Q: The target is Gene Transfer Agent (GTA) ORFG07, from Alphaproteobacteria: MAEYDIGDLRTRAAIETSTSTDDGGGGRAVVWTKLADIWAYVRATTGSEGFVHDRLSGSVSHEIVMRHRADVTPGMRITAGTRVFEIRAVFDPDGRRRWTRCLAQERDL

The starting antibody Fv has these heavy-chain and light-chain sequences: VH: QVQLVQSGAEVKKPGASVKVSCKASGYTFTDYYMHWVRQAPGQGLEWVGWIEPDDGETFYAQKFRGRVTMTRDTSISTAYMELSRLRSDDTAVYYCARVMEDGSLEVFRYWGRGTLVTVSS VL: QAVLTQPPSVSGAPGQRVTISCTGSSSLNLGEYFVHWYQQLPGTAPKLLIYGDDDRPSGVPDRFSGSKSGTSASLAITGLQAEDEADYYCQSHENGPEIAVFGGGTQLTVL

The two are predicted to dock like this:
């Protein structure tokens, strides 16, 4: 039973959303915009944690935790410096609306 | 909509203690950290510490450790800061401040009007 | 220990642009931390002007702007007005958001 502390949220990060629009030529453009800046806790998952979620939305490489917010959903991404994490699952780990925990897959580039 | 209403001004002698209150309304009290910030007359802002109101955990600036105690009463949505062994240089306005809900940045969006504590010999 | 340094005072005439700097000590790399700005009118509580380096909360006019470059942050006020006469504080952090650190404040005078 791991509680999170505010002092654990030491990574400067941003949450981004995407829109995809028709470009008028039959293609689609994806635009990422910043939803919010956050302090985050970023931890590489263990092998067992990654497998628990594999069948729902693909692999998971990282757990990312922030202060609670209701507007984070799968399909968004979190950026930290040059690193990019695609959000696969989002939940409230203790049901108390204190934390938002994201399971995410880091993009290799 | 979010309001932080603080207790009234206090006059204390050196060596006494003071307990300032901050009653919150317009939001779920236990969802956000509450911070305390003081300002001596003619001086800048000085951070005192925070309380997490859901579980009562606290963190104090080094300068105040051993003299400050932060508590809360969740049944009346009220945070408290108590400062003991008062000195004349503890004369200040004491503010409570709630962090911003957007962005998880722990930045002070909402402030009480302040409580003047005067310590005079 | 972490220190944020601001000029003690700045001044400007109505309509002009002023900037207020905020510089971290060697132990406080502002590139790794967010910087926030507060306005404090005489006799009032501080009011948040800028958060996350450069974002404005609703109700703050766009003539207030923030920026950060390297180890230094800046608040810019354009179209200076008499009601802008106030004290301005930058704020950052230590150990992520666990600790708040305020600058010493800057008194803005409108001439």
């Amino acid at each position: 039973m791991a509680e999170y502390d505010i002092g654990d949220l030491r990574t400067r990060a941003a949450i981004e959303t995407s829109t995809s629009t028709d470009d008028g030529g039959g293609g689609r453009a994806v635009v990422w915009t910043k939803l919010a800046d956050i302090w985050a806790y970023v931890r590489a998952t263990t092998g067992s944690e990654g497998f628990v979620h594999d069948r729902l939305s693909g692999s998971v490489s990282h757990e990312i935790v922030m202060r609670h917010r209701a507007d984070v959903t799968p399909g968004m991404r979190i950026t930290a410096g040059t690193r990019v994490f695609e959000i696969r699952a989002v939940f409230d780990p203790d049901g108390r609306r204190r934390w938002t925990r994201c399971l995410a897959q880091e993009r290799d580039l | 909509q979010v309001q932080l209403v603080q207790s009234g001004a206090e006059v204390k002698k050196p060596g006494a203690s003071v307990k300032v209150s901050c009653k919150a309304s317009g939001y779920t009290f236990t969802d956000y950290y509450m911070h305390w910030v003081r300002q001596a007359p003619g001086q800048g802002l000085e951070w005192v510490g925070w309380i997490e109101p859901d579980d009562g955990e606290t963190f104090y600036a080094q300068k105040f450790r051993g003299r400050v105690t932060m508590t809360r009463d969740t049944s009346i949505s009220t945070a408290y800061m108590e400062l003991s062994r008062l000195r004349s240089d503890d004369t200040a306005v004491y503010y409570c401040a709630r962090v911003m809900e957007d962005g998880s940045l722990e930045v002070f969006r909402y402030w009480g009007r302040g409580t003047l504590v005067t310590v005079s010999s | 220990q972490a220190v944020l340094t601001q000029p003690p005072s700045v001044s400007g005439a109505p309509g002009q642009r002023v900037t207020i700097s905020c510089t971290g000590s060697s132990s406080l790399n502002l590139g790794e931390y967010f910087v926030h700005w507060y306005q404090q009118l005489p006799g009032t509580a501080p009011k948040l002007l800028i958060y996350g380096d450069d974002d404005r909360p609703s109700g703050v006019p766009d003539r207030f702007s923030g920026s950060k470059s390297g180890t230094s942050a800046s608040l810019a006020i354009t179209g200076l007005q008499a009601e802008d006469e106030a004290d301005y504080y930058c704020q950052s952090h230590e150990n992520g958001p666990e600790i708040a650190v305020f600058g010493g404040g800057t008194q803005l005078t409108v001439l």

What is the site like?

A: Target I6, L9, I38 and W39 offer hydrophobic surface, surrounded by arginines, including R12, R67, R69, R96 and R98, and by acidic D5 and D37. Numbering is sequential along each chain, not by an antibody scheme. All structures and binding effects here are computed predictions, not experimental measurements.

Q: What does heavy-chain Y32R/light-chain P97N do?

A: The mutant is predicted to bind far worse than the start. Light-chain P97 rests against target I6, L9 and W39, whereas heavy-chain Y32 has no stable contact. Polar asparagine may suit that patch badly, but the mutant cannot be placed reliably, and neither mutation is isolated.

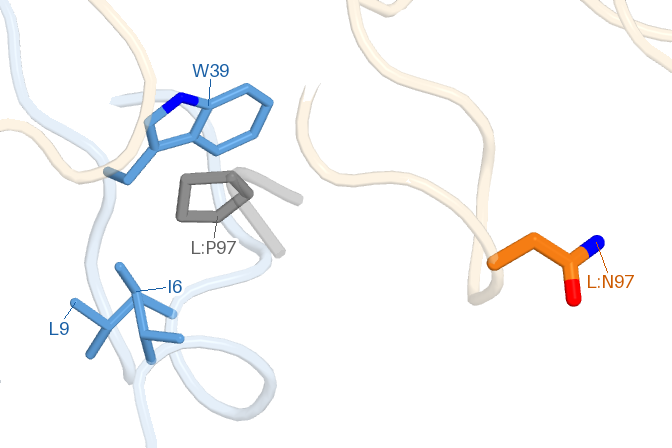
Light-chain P97N is overlaid on the earlier pose, with the old side chain gray, the new one orange, and target I6, L9 and W39 blue. Throughout, dashed lines are the polar contacts of just the one model drawn; a bond that most other predictions lack is treated as absent in the text.

Q: And light-chain H93I?

A: It ranks far worse than the start. The histidine touches target W39, but with no dependable structure for the mutant, the contacts leave the cause open.

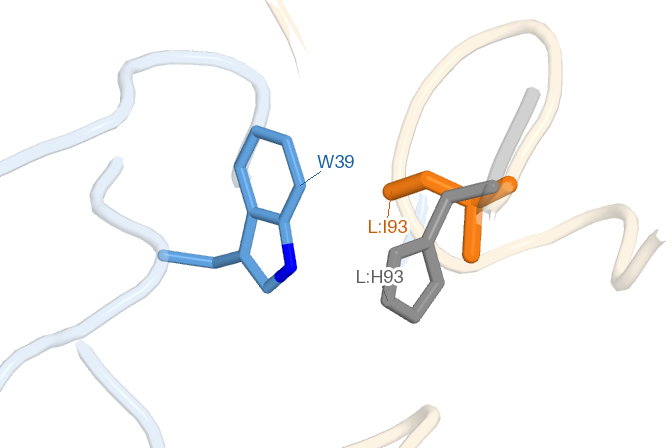
Light-chain H93I is overlaid on the earlier pose beside target W39.

Q: How about heavy-chain L105P?

A: The modelled interaction gets far weaker. This CDR-H3 leucine lies against target D37 and I38, and its neighbour, heavy-chain S104, forms a backbone hydrogen bond with target W39. Proline may distort that stretch, though the mutant's placement is uncertain.

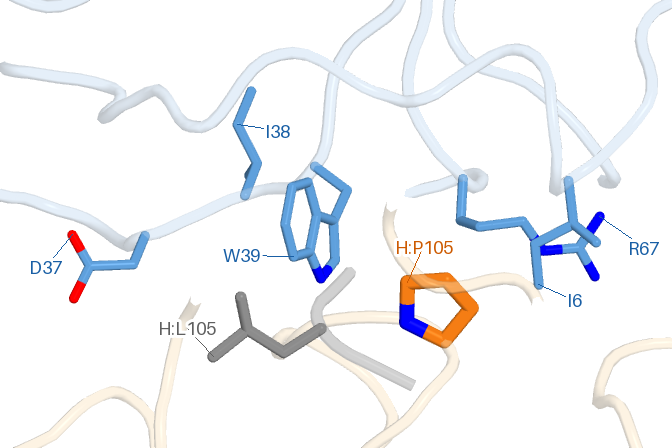
Heavy-chain L105P is overlaid on the earlier pose near target D37, I38 and W39.

Q: What happens with heavy-chain E57K?

A: It is a better predicted binder and becomes the best design so far. The CDR-H2 glutamate has no lasting contact, while lysine reaches target D5 and forms a salt bridge. Pairing with that acid probably explains the gain.

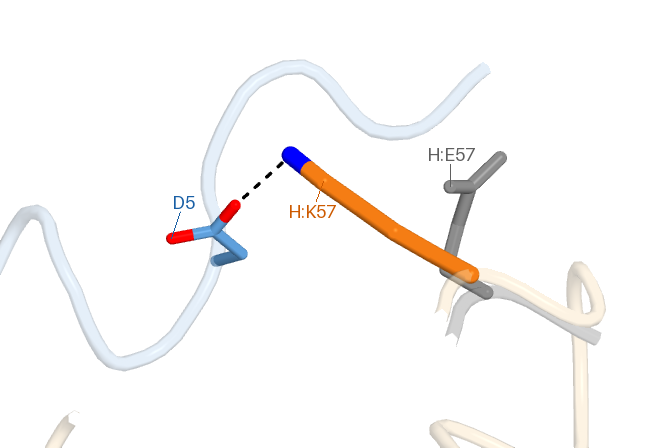
Heavy-chain E57K is shown with target D5.

Q: On that background, what about heavy-chain E52Y?

A: This mutant ranks far worse. The glutamate's salt bridge to target R98 is removed, but no reliable pose shows what tyrosine does instead, so the cause is uncertain.

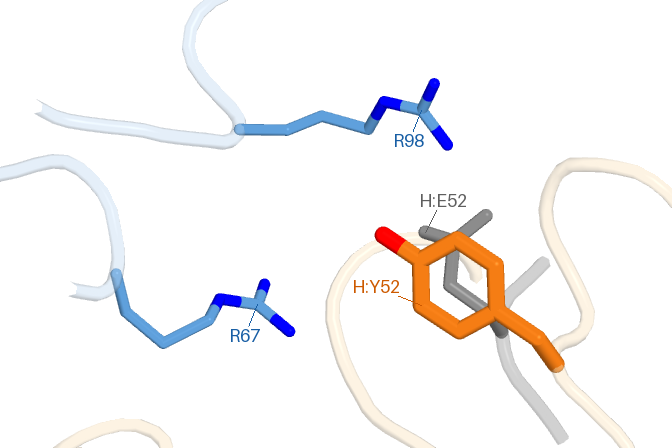
Heavy-chain E52Y is shown with target R67 and R98.

Q: And heavy-chain L105N/light-chain P97D?

A: The pair is predicted to impair binding greatly. Between them, the original residues cover target I6, L9, D37, I38 and W39. Polar replacements plausibly match this largely hydrophobic surface poorly, although no trustworthy structure emerges and their effects cannot be separated.

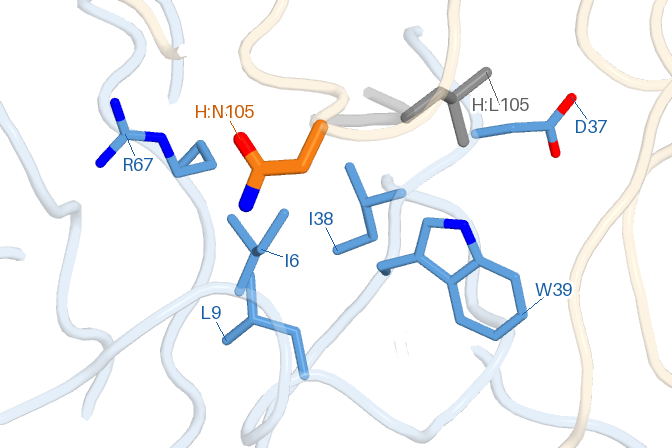
Heavy-chain L105N is overlaid on the earlier pose near target D37, I38 and W39.

Q: What about heavy-chain L105E/E106L?

A: It is a far poorer predicted binder. The swap disturbs leucine's contacts with target D37 and I38 and glutamate's with target I6. An acid at heavy-chain 105 might repel target D37, but the new geometry is unresolved.

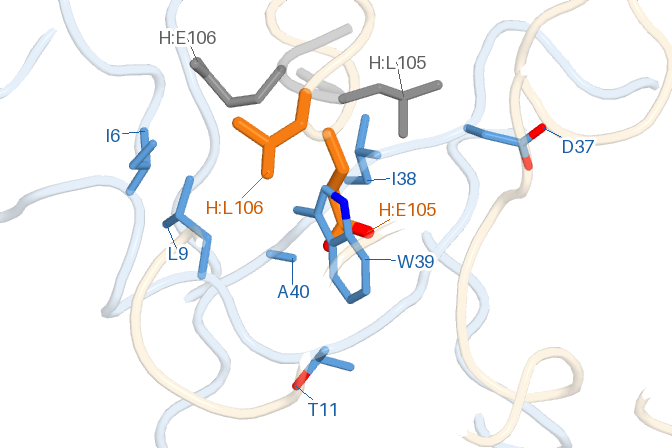
Heavy-chain L105E/E106L is overlaid on the earlier pose near target I6, D37, I38 and W39.

Q: How does heavy-chain D31Q/light-chain H93N fare?

A: It ranks better, and both mutations join heavy-chain E57K in the best design so far. Heavy-chain 31 keeps its backbone hydrogen bond to target R67, while light-chain N93 gives up the histidine's contact with target W39. That contact therefore seems dispensable, but these changes neither explain the gain nor show which mutation supplies it.

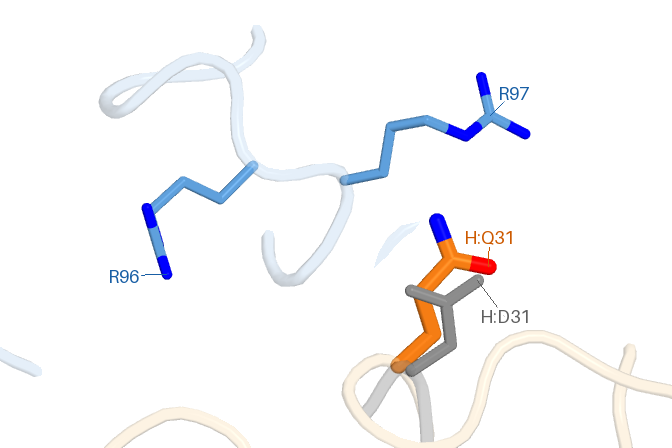
Heavy-chain D31Q is shown with target R96 and R97.

Q: What does heavy-chain Q31D/light-chain F34Q do?

A: It is predicted to bind far worse. Heavy-chain 31 again retains its backbone bond. Light-chain F34 spans target R12, D37, I38 and W39, whereas glutamine hydrogen-bonds to R12 and D37 and leaves the hydrophobic pair. Heavy-chain L105 also shifts from target D37 and I38 toward I6 and R67. The new hydrogen bonds may not repay the lost packing, though the reversion could contribute.

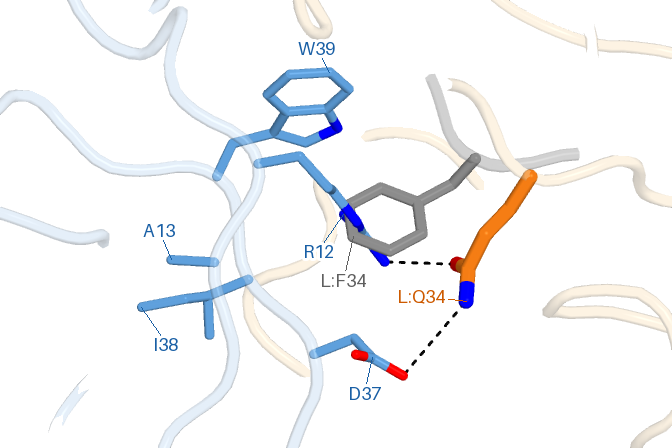
Light-chain F34Q is shown with target R12, D37, I38 and W39.

Q: And heavy-chain D54E?

A: Predicted binding is essentially unchanged, so aspartate stays. It forms salt bridges with target R96 and R98; glutamate lies against both but bridges only R96. Either acid appears to suit this basic edge.

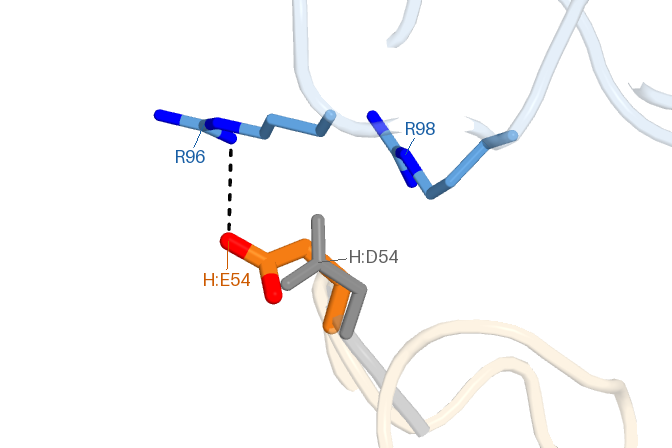
Heavy-chain D54E is shown with target R96 and R98.

Q: What about heavy-chain G103E/light-chain F34E?

A: The modelled interaction becomes much weaker. Heavy-chain G103 only grazes target R67, and its replacement finds no steady partner. Light-chain E34 gains a salt bridge to target R12 but sacrifices the ring's broad packing and sits near the like-charged target D37. Heavy-chain Q31 also loses its bond to target R67. Lost packing and repulsion may both matter.

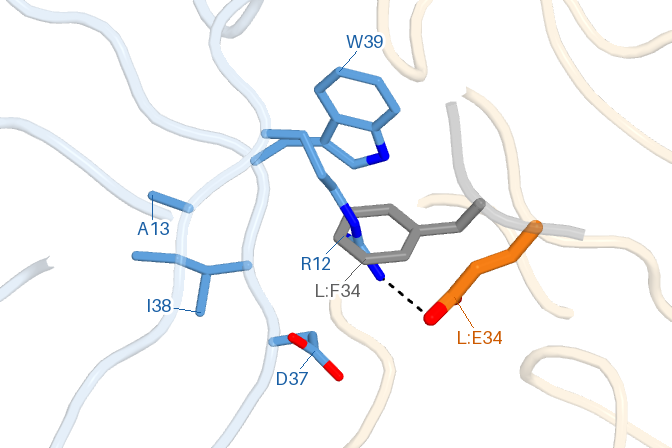
Light-chain F34E is shown with target R12, D37, I38 and W39.

Q: How about light-chain F34Y/N95S?

A: This mutant ranks far worse. Tyrosine adds a hydroxyl to a closely surrounded ring, and the shorter serine may miss the asparagine's hydrogen bond to target R10. Either could hurt, but there is no credible pose to judge from.

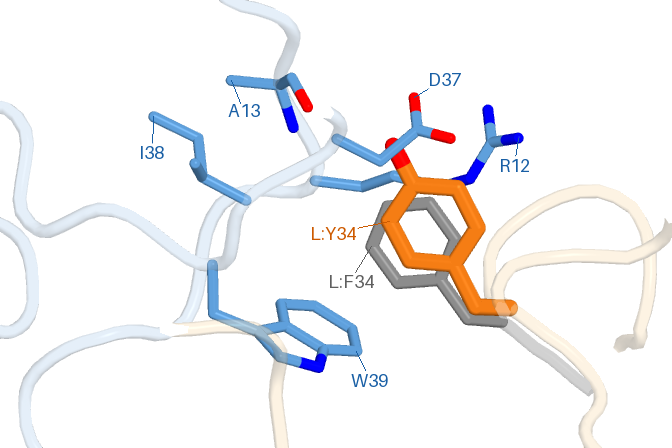
Light-chain F34Y is overlaid on the earlier pose near target R12, D37, I38 and W39.

Q: And heavy-chain D55H/light-chain N95K?

A: It is a much poorer predicted binder. The mutations remove an acid paired with target R98 and put a positive charge where asparagine bonds to target R10. Both seem ill matched to arginines, though the mutant's arrangement is uncertain.

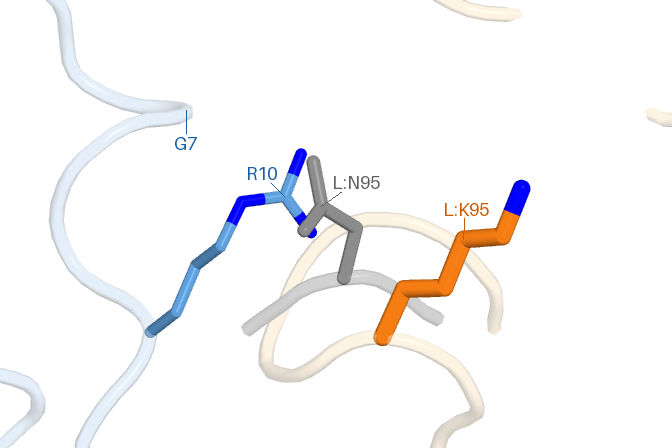
Light-chain N95K is shown with target G7 and R10.

Q: What happens with heavy-chain E52Y/light-chain Y33T?

A: The pair is predicted to improve binding and is carried into the best design so far. Heavy-chain Y52 lies against target R98 in place of the salt bridge. Light-chain T33 keeps contact with target W39 and adds a backbone hydrogen bond to target R12. Elsewhere, heavy-chain E106 gains packing against target R67. Since heavy-chain E52Y alone ranks far worse on the earlier background, its effect apparently depends on context, which now includes light-chain Y33T/H93N and heavy-chain D31Q.

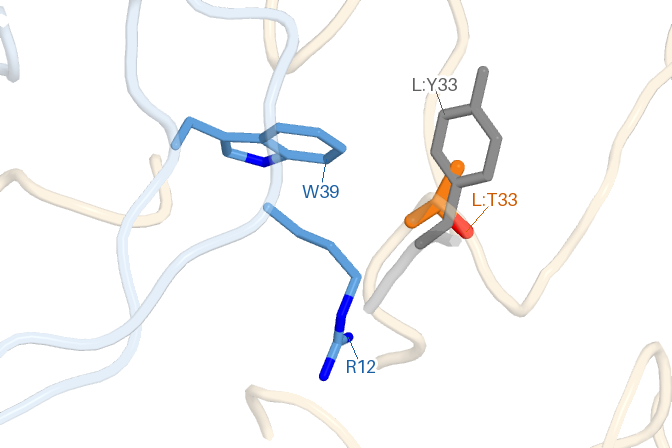
Light-chain Y33T is shown with target R12 and W39.

Q: And heavy-chain L105P/light-chain N95D?

A: It is predicted to bind worse. Proline meets target I6 and R67 instead of D37 and I38. Heavy-chain S104 loses its backbone bond to target W39, and heavy-chain D102 its salt bridge to target R69, suggesting a displaced CDR-H3. Light-chain D95 still touches target R10 but lacks the hydrogen bonds to target G7 and R10, so both mutations may contribute.

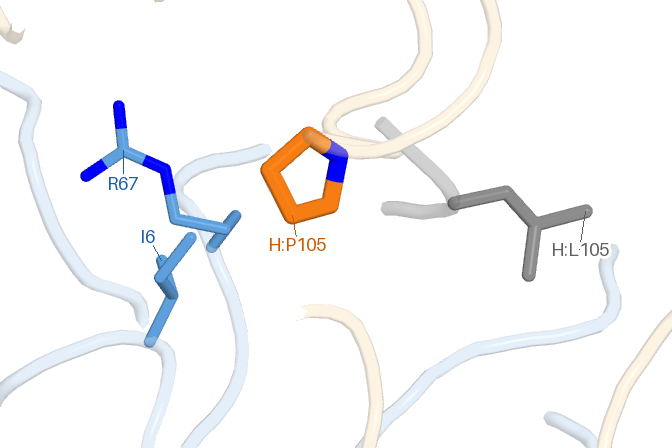
Heavy-chain L105P is shown with target I6 and R67, with the old binder overlaid on the new pose.

Q: Which design ranks best overall?

A: The one with heavy-chain D31Q/E52Y/E57K and light-chain Y33T/H93N, a far better predicted binder than the start, with a confidently modelled interface: VH: QVQLVQSGAEVKKPGASVKVSCKASGYTFTQYYMHWVRQAPGQGLEWVGWIYPDDGKTFYAQKFRGRVTMTRDTSISTAYMELSRLRSDDTAVYYCARVMEDGSLEVFRYWGRGTLVTVSS VL: QAVLTQPPSVSGAPGQRVTISCTGSSSLNLGETFVHWYQQLPGTAPKLLIYGDDDRPSGVPDRFSGSKSGTSASLAITGLQAEDEADYYCQSNENGPEIAVFGGGTQLTVL

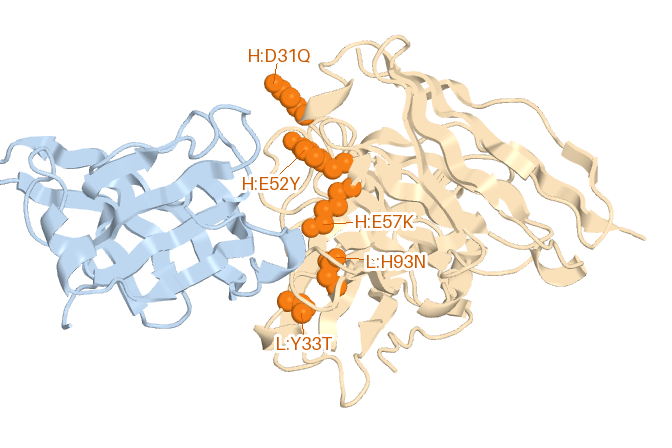
The whole final complex has the target pale blue, the binder pale orange, and side chains that differ from the start as orange spheres.

Q: What does this target want from a binder?

A: The predictions favor a nonpolar centre: light-chain F34 and P97 and heavy-chain L105 over target I6, L9, I38 and W39, with heavy-chain S104 pairing with the target backbone. Around it they favor matched charges, with heavy-chain D54, D55 and D102 facing target R96, R98 and R69, and heavy-chain K57 facing target D5. Neutral polar light-chain T33 and N95 add hydrogen bonds, while heavy-chain Y52 suits target R98 only in some contexts. They disfavor polar or charged replacements in the centre, proline at heavy-chain 105 and isoleucine at light-chain 93, and possibly either charge at light-chain 95, although much of this evidence comes from paired mutations.